Interviewer: The target is a winged helix-turn-helix transcriptional regulator from Microbacterium.

Target sequence: MASMPDDSSDLLADLVKTIGLSASRVGIIRIAYRDGQVTADQLMDQLGIARSTLTFHIKPLVDAGILIPEMDPTRAGKASGFNRLIWWVDRDAVDQRLHCITALITGN

Starting minibinder: SRAAEVLLDNFEEGLEEFLTFLAQMRERRARRREAARRREGGGEAEEEEEEDFVAEQRLARMQRTLLRMLRRLTSFLFHQ

Predicted structure:
Amino acid sequence: MASMPDDSSDLLADLVKTIGLSASRVGIIRIAYRDGQVTADQLMDQLGIARSTLTFHIKPLVDAGILIPEMDPTRAGKASGFNRLIWWVDRDAVDQRLHCITALITGN
Amino acid sequence: SRAAEVLLDNFEEGLEEFLTFLAQMRERRARRREAARRREGGGEAEEEEEEDFVAEQRLARMQRTLLRMLRRLTSFLFHQ
């Protein structure tokens, strides 16, 4: 038996941190990877979600290093804010998280 | 999408079942170790071996199922 943590909430917390288990977050990653970079408007339109819902899901993905924020060069001169950002997916960060989840499942 | 929702729901449910099963195995083994210290488990040793074998087989099935789901998630994320 692998030396798994004895607290199942710890394992679930690790899983949430690593891939953000939700259809919205999976959709964000999929669209951003497909398109290479995305704006908030593109994600809101394609996922059919409000800005506040998008913000809620974007923050954990950025905190995990899965989405990388950059200033949208086509919006130079705008005041600071969410609308000036674009995101792209760090594939290696996602792959690393999937590997960690695999290790938890197999006990390695 | 609906496909992603189903995949994630199934994965989360399977993972919760897996973690619950691991906790149950750990608890059962702790009770067996305590009983062995009191010399209570003589004839039950063969039942414990069979129970461990069955538990390990169930664990292996759960792992394979979860890993298959994880591969499907990876494909969904990156293969359009």

Designer: The structures and binding effects, however plausible, are predictions, not measurements.

Interviewer: Binder Leu19 touches target Ser8, Leu11 and Leu12, while binder Leu67 touches target Thr102, Ile105 and Thr106. Do Leu19 to Arg and Leu67 to Val affect binding?

Designer: They seem to: predicted binding improves, making this the current lead. Arg19 hydrogen-bonds to target Ser9, Val67 keeps only target Thr102, and binder Leu15 and Phe18 now meet target Leu12. Adding a polar bond while keeping that leucine covered may help, but neither change is isolated.

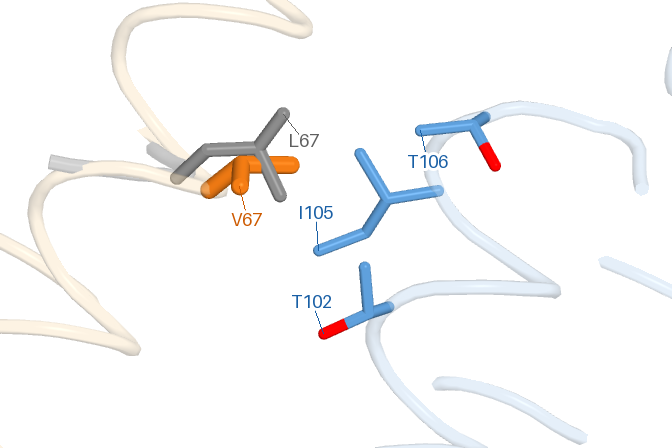
Leu67 to Val beside target Thr102, Ile105 and Thr106, with the old side chain gray, the new orange and target residues blue. Only one of the repeated predictions is pictured each time, with dashes for its possible hydrogen bonds; the text counts only contacts that most of the models share.

Interviewer: Summarise the effect of Leu70 to Lys with Phe78 to Ile. Leu70 rests on target Ile101, and Phe78 on target Tyr33, Arg91 and Val94.

Designer: Greatly reduced predicted binding, with no reliable placement on the target. Burying a charge or losing the ring could be responsible.

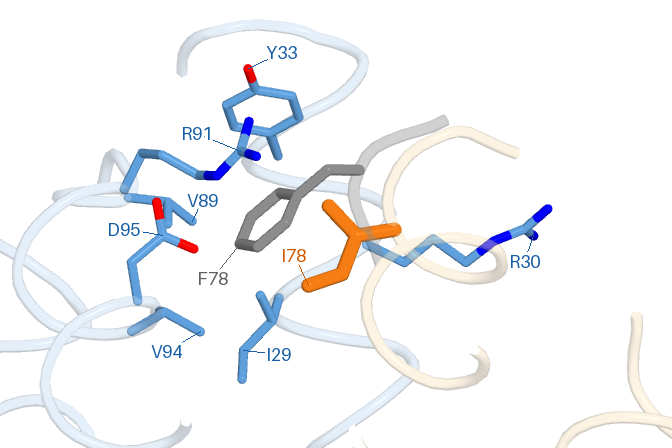
Phe78 to Ile, overlaid near target Tyr33, Arg91 and Val94.

Interviewer: How do Leu70 to Tyr and Leu73 to Met alter the interaction? These leucines touch target Ile101 and Val26, respectively.

Designer: The modelled interaction is sharply diminished. The binder's position is uncertain, but these spots may fit leucine better than bulkier or more flexible side chains.

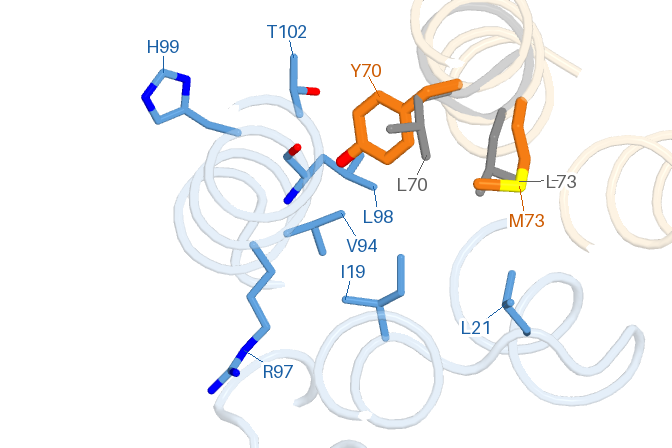
Leu70 to Tyr and Leu73 to Met, overlaid near target Leu21, Leu98 and Thr102.

Interviewer: Do Gln57 to Arg and Gln80 to Asn weaken or strengthen the grip? Gln57 has no stable partner; Gln80 hydrogen-bonds to target Arg30's backbone and touches target Arg34.

Designer: Neither: the predicted grip is essentially unchanged, and the current lead stays. Neither new residue holds a contact, suggesting that Gln80's are dispensable.

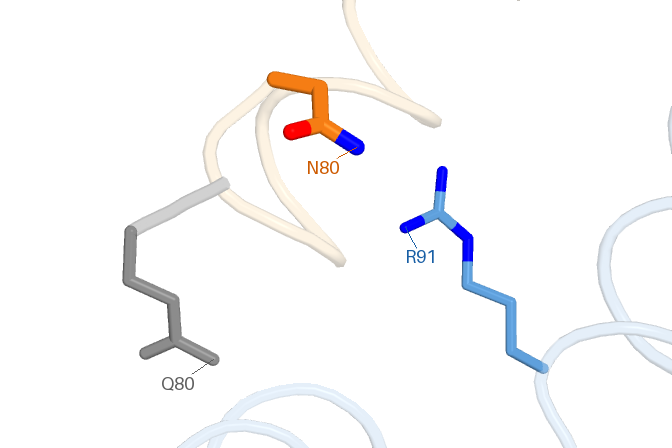
Gln80 to Asn, overlaid near target Arg91.

Interviewer: Binder Leu8 lies against target Leu21, Ser22, Ala23 and Val26; binder Arg26 forms a salt bridge with target Asp6. Tell me whether Leu8 to Ala with Arg26 to Gln matters.

Designer: It seems to: computed binding weakens greatly. Ala8 reaches only target Ser22, and Gln26 just grazes target Asp6. Lost packing, lost charge pairing or both could explain it.

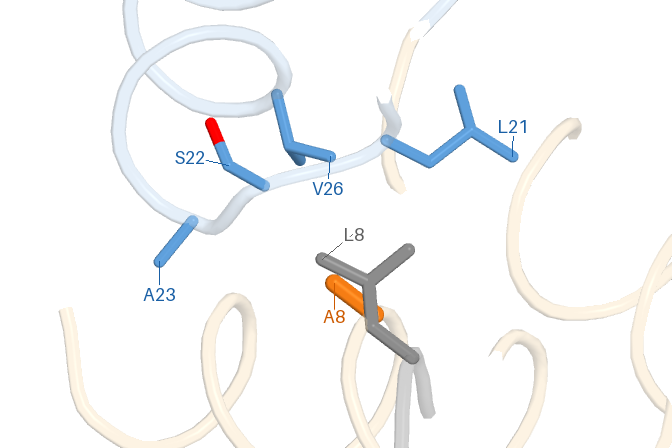
Leu8 to Ala beside target Leu21, Ser22, Ala23 and Val26.

Interviewer: What follows from Val67 to Thr with Gln80 to Asn? Val67 touches target Thr102, and Gln80 target Arg30 and Arg34.

Designer: Much lower predicted binding, without a dependable complex. Since Asn80 is tolerated alongside Arg57, suspicion falls on threonine, which replaces a valine methyl with a polar hydroxyl.

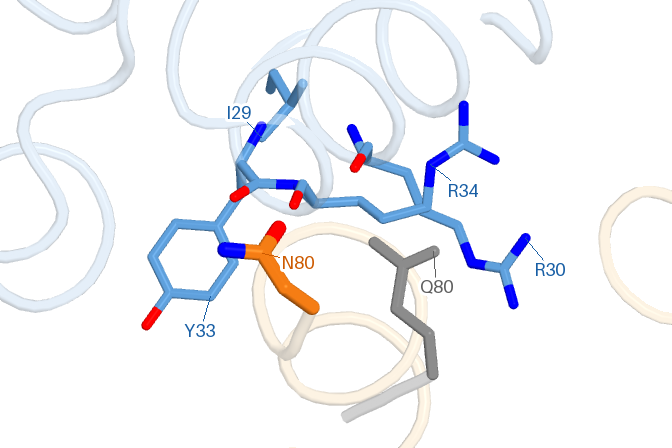
Gln80 to Asn, overlaid near target Arg30 and Arg34.

Interviewer: State how Leu15 to Tyr and Val67 to Ala alter the interaction. The old residues contact target Leu12 and Thr102, respectively.

Designer: The predicted interaction is severely diminished, and its geometry unclear. Tyrosine may crowd its site, while alanine may leave a gap.

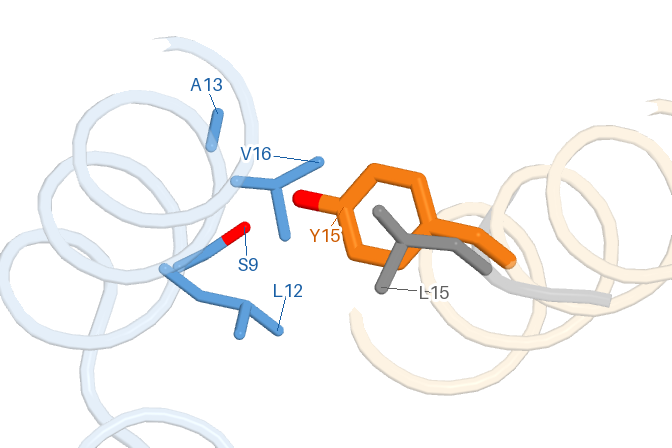
Leu15 to Tyr, overlaid near target Leu12 and Val16.

Interviewer: Do Phe76 to Tyr and Leu77 to Ile loosen or tighten the grip? Phe76 touches target Val26 and Arg30, with a backbone hydrogen bond to the latter; Leu77 touches target Val26 and Ile29.

Designer: Neither: the expected grip is about the same, so the current lead stands. Both replacements keep those contacts, probably because one remains aromatic and the other aliphatic.

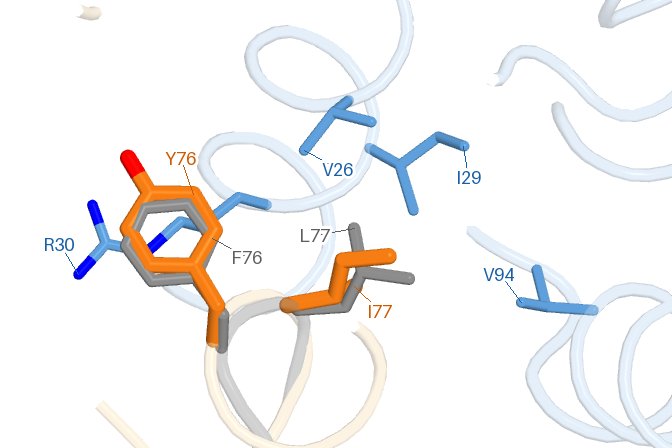
Phe76 to Tyr and Leu77 to Ile beside target Val26, Ile29 and Arg30.

Interviewer: Does Leu8 to Glu with Phe76 to Leu affect binding? Leu8 covers the target patch around Ala23, and Phe76 covers target Val26 and Arg30.

Designer: Apparently so: predicted binding falls steeply, with no trustworthy arrangement. Glutamate probably suits that largely nonpolar patch poorly, and losing the ring may add to the cost.

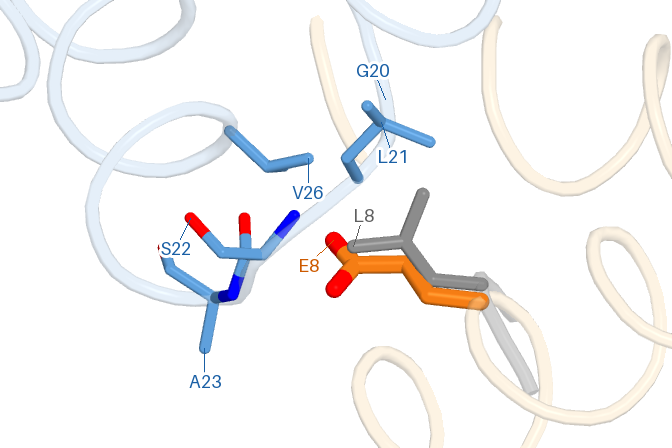
Leu8 to Glu beside target Leu21, Ala23 and Val26.

Interviewer: Summarise Leu15 to Phe with Phe76 to Ile. Leu15 meets target Leu12; Phe76 meets target Val26 and Arg30.

Designer: Far weaker computed binding. The new contacts are uncertain, but a ring may be too large at position 15 and missed at 76.

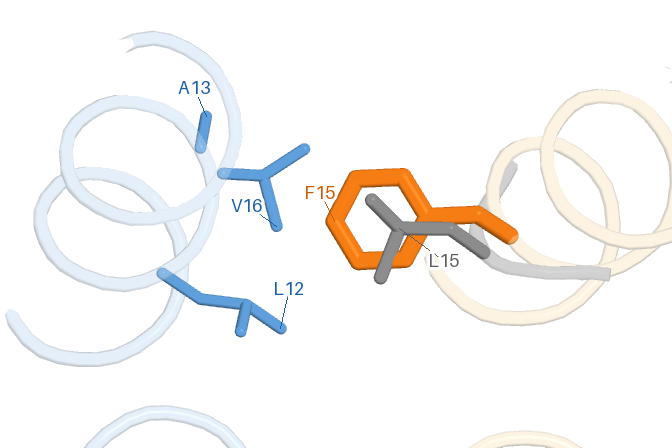
Leu15 to Phe, overlaid near target Leu12, Ala13 and Val16.

Interviewer: How do Leu8 to Tyr and Phe76 to Asp alter the interaction? Both old residues help cover target Val26.

Designer: It is predicted to be greatly diminished, with no settled binding position. Aspartate might seem a partner for target Arg30, but cannot supply a ring's nonpolar surface. Tyrosine may also fit poorly.

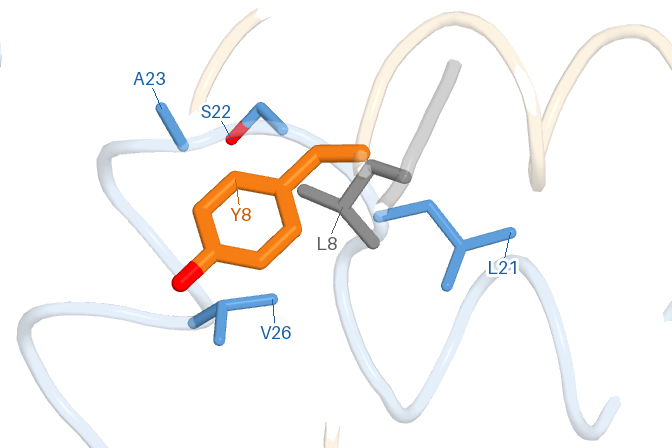
Leu8 to Tyr beside target Leu21, Ala23 and Val26.

Interviewer: Leu15 to Ala comes with Phe78 to Gln. The leucine touches target Leu12, the phenylalanine target Tyr33, Arg91 and Val94. Weaker grip or stronger?

Designer: Much weaker, as modelled. No convincing complex emerges, plausibly because both binder helices give up hydrophobic surface.

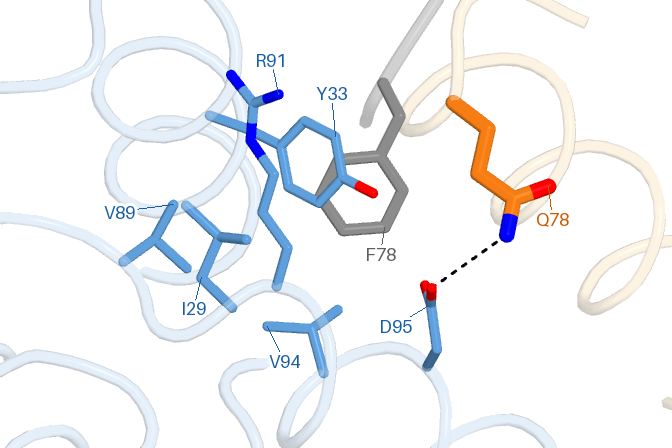
Phe78 to Gln beside target Tyr33, Arg91 and Val94.

Interviewer: Tell me whether Glu5 to Phe and Leu22 to Glu affect binding. Glu5 brushes target Ala23, and Leu22 sits against target Met4.

Designer: They seem to: predicted binding drops sharply, leaving the placement unresolved. A charge beside methionine may be unfavorable, though such sparse contacts hardly explain so large a loss.

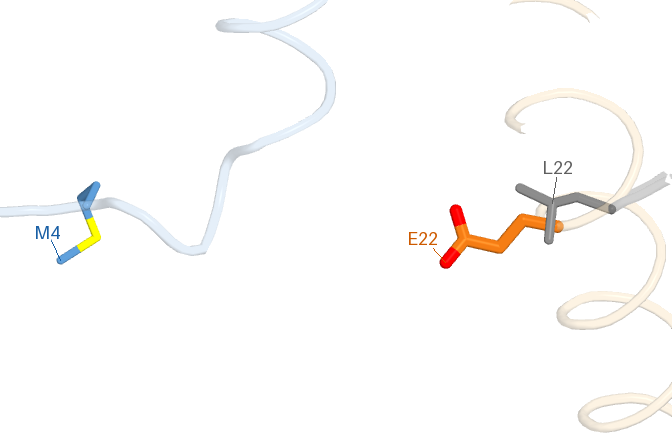
Leu22 to Glu beside target Met4.

Interviewer: What is the consequence of Leu66 to Asp with Phe76 to Tyr? Leu66 contacts target Ile105; Phe76 contacts target Val26 and Arg30.

Designer: Greatly reduced predicted binding, with no reliable structure. Tyr76 is tolerated alongside Ile77, so the likelier cause is aspartate's charge against the target's hydrophobic Ile105.

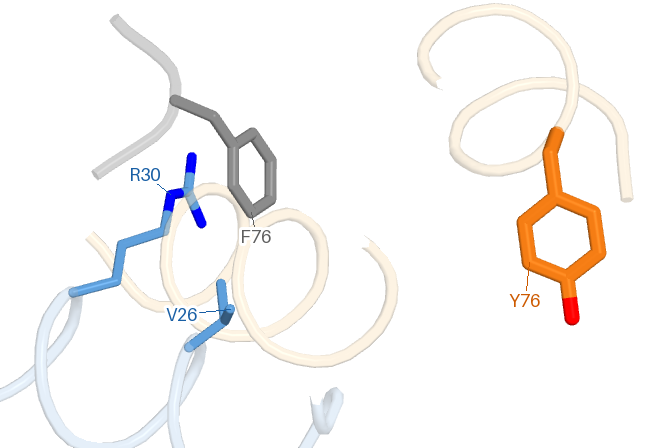
Phe76 to Tyr, overlaid near target Val26 and Arg30.

Interviewer: State how Glu12 to Asp with Phe76 to Leu alters the interaction. Glu12 skims target Leu21, while Phe76 lies on target Val26 and Arg30.

Designer: The computed interaction is strongly diminished. Asp12 settles against target Leu21, which binder Leu8 no longer touches. Leu76 keeps the backbone hydrogen bond but loses the ring's packing. That fits an aromatic preference, though Asp12 may contribute.

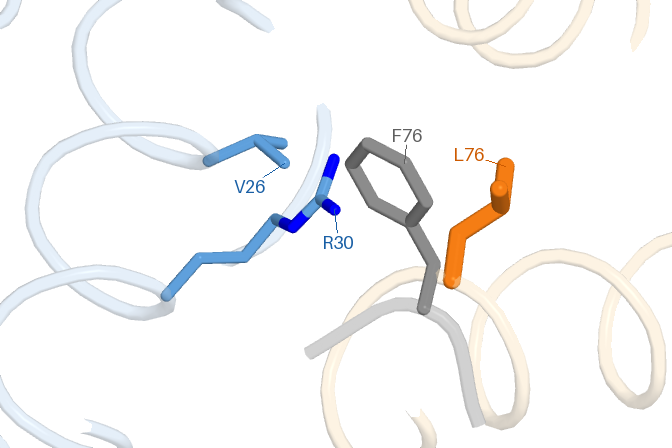
Phe76 to Leu beside target Val26 and Arg30.

Interviewer: Do Ala4 to Met and Thr74 to Arg weaken or strengthen the grip? Ala4 touches target Val26, and Thr74 target Leu98.

Designer: They strengthen the predicted grip, and this design becomes the current lead. Arg74 keeps the Leu98 contact and forms a salt bridge with target Asp95, despite the like charge of target Arg91 nearby. Met4 only grazes target Val26, and binder Ala55 gains contact with target Met1. The salt bridge is a plausible reason, but the changes are not separated.

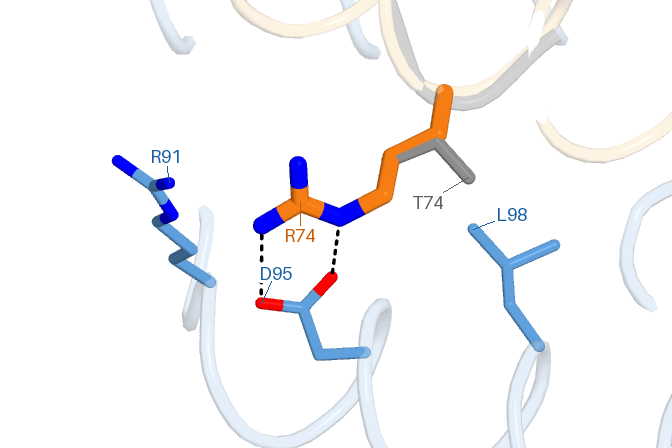
Thr74 to Arg beside target Arg91, Asp95 and Leu98.

Interviewer: Do Leu77 to Ala and Phe78 to Asp affect that lead's binding? Leu77 contacts target Val26 and Ile29; Phe78 contacts target Tyr33, Arg91 and Val94.

Designer: They appear to: predicted binding is far weaker, and the binder has no clear position. Removing neighboring hydrophobic side chains probably undermines this end of the interface.

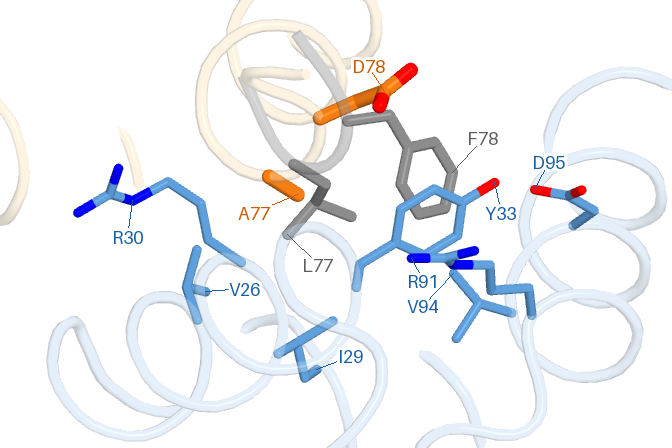
Leu77 to Ala and Phe78 to Asp beside target Val26, Ile29, Tyr33 and Val94.

Interviewer: Which design comes out best overall?

Designer: The one carrying Ala4 to Met, Leu19 to Arg, Leu67 to Val and Thr74 to Arg. It is predicted to bind far better than the start, with a confidently modelled interface.

Final sequence: SRAMEVLLDNFEEGLEEFRTFLAQMRERRARRREAARRREGGGEAEEEEEEDFVAEQRLARMQRTLVRMLRRLRSFLFHQ

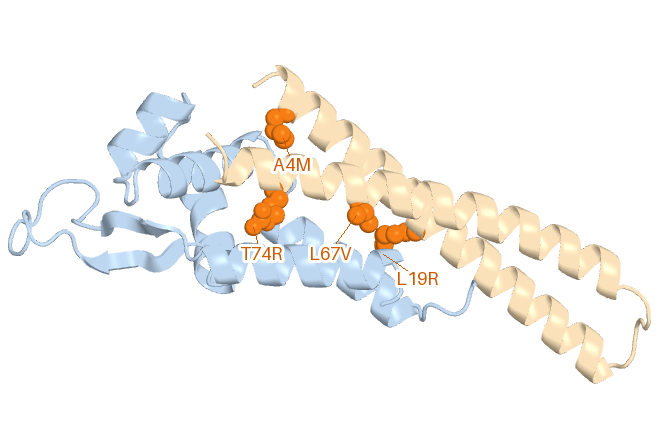
The final complex, with the target pale blue, the binder pale orange and side chains that differ from the start as orange spheres.

Interviewer: What does this target want from a binder?

Designer: The predictions favor a hydrophobic face spanning both binder helices. That means leucines at 8, 15, 66, 70 and 73, against target Leu12, Val26, Ile101 and Ile105, with valine at 67, leucine or isoleucine at 77, phenylalanine or tyrosine at 76, and phenylalanine at 78.

Around that face, they favor arginines reaching polar partners. In the final design, binder Arg19 meets target Ser9 and Asp10, binder Arg26 meets target Asp6, and binder Arg74 meets target Asp95. Binder positions 57 and 80 appear more forgiving.

The changes all come in pairs, so single-position preferences remain inferences. Still, the predictions argue against putting charged or polar groups into the hydrophobic face, trimming it to alanine, replacing its leucines with rings, or removing the rings at 76 and 78.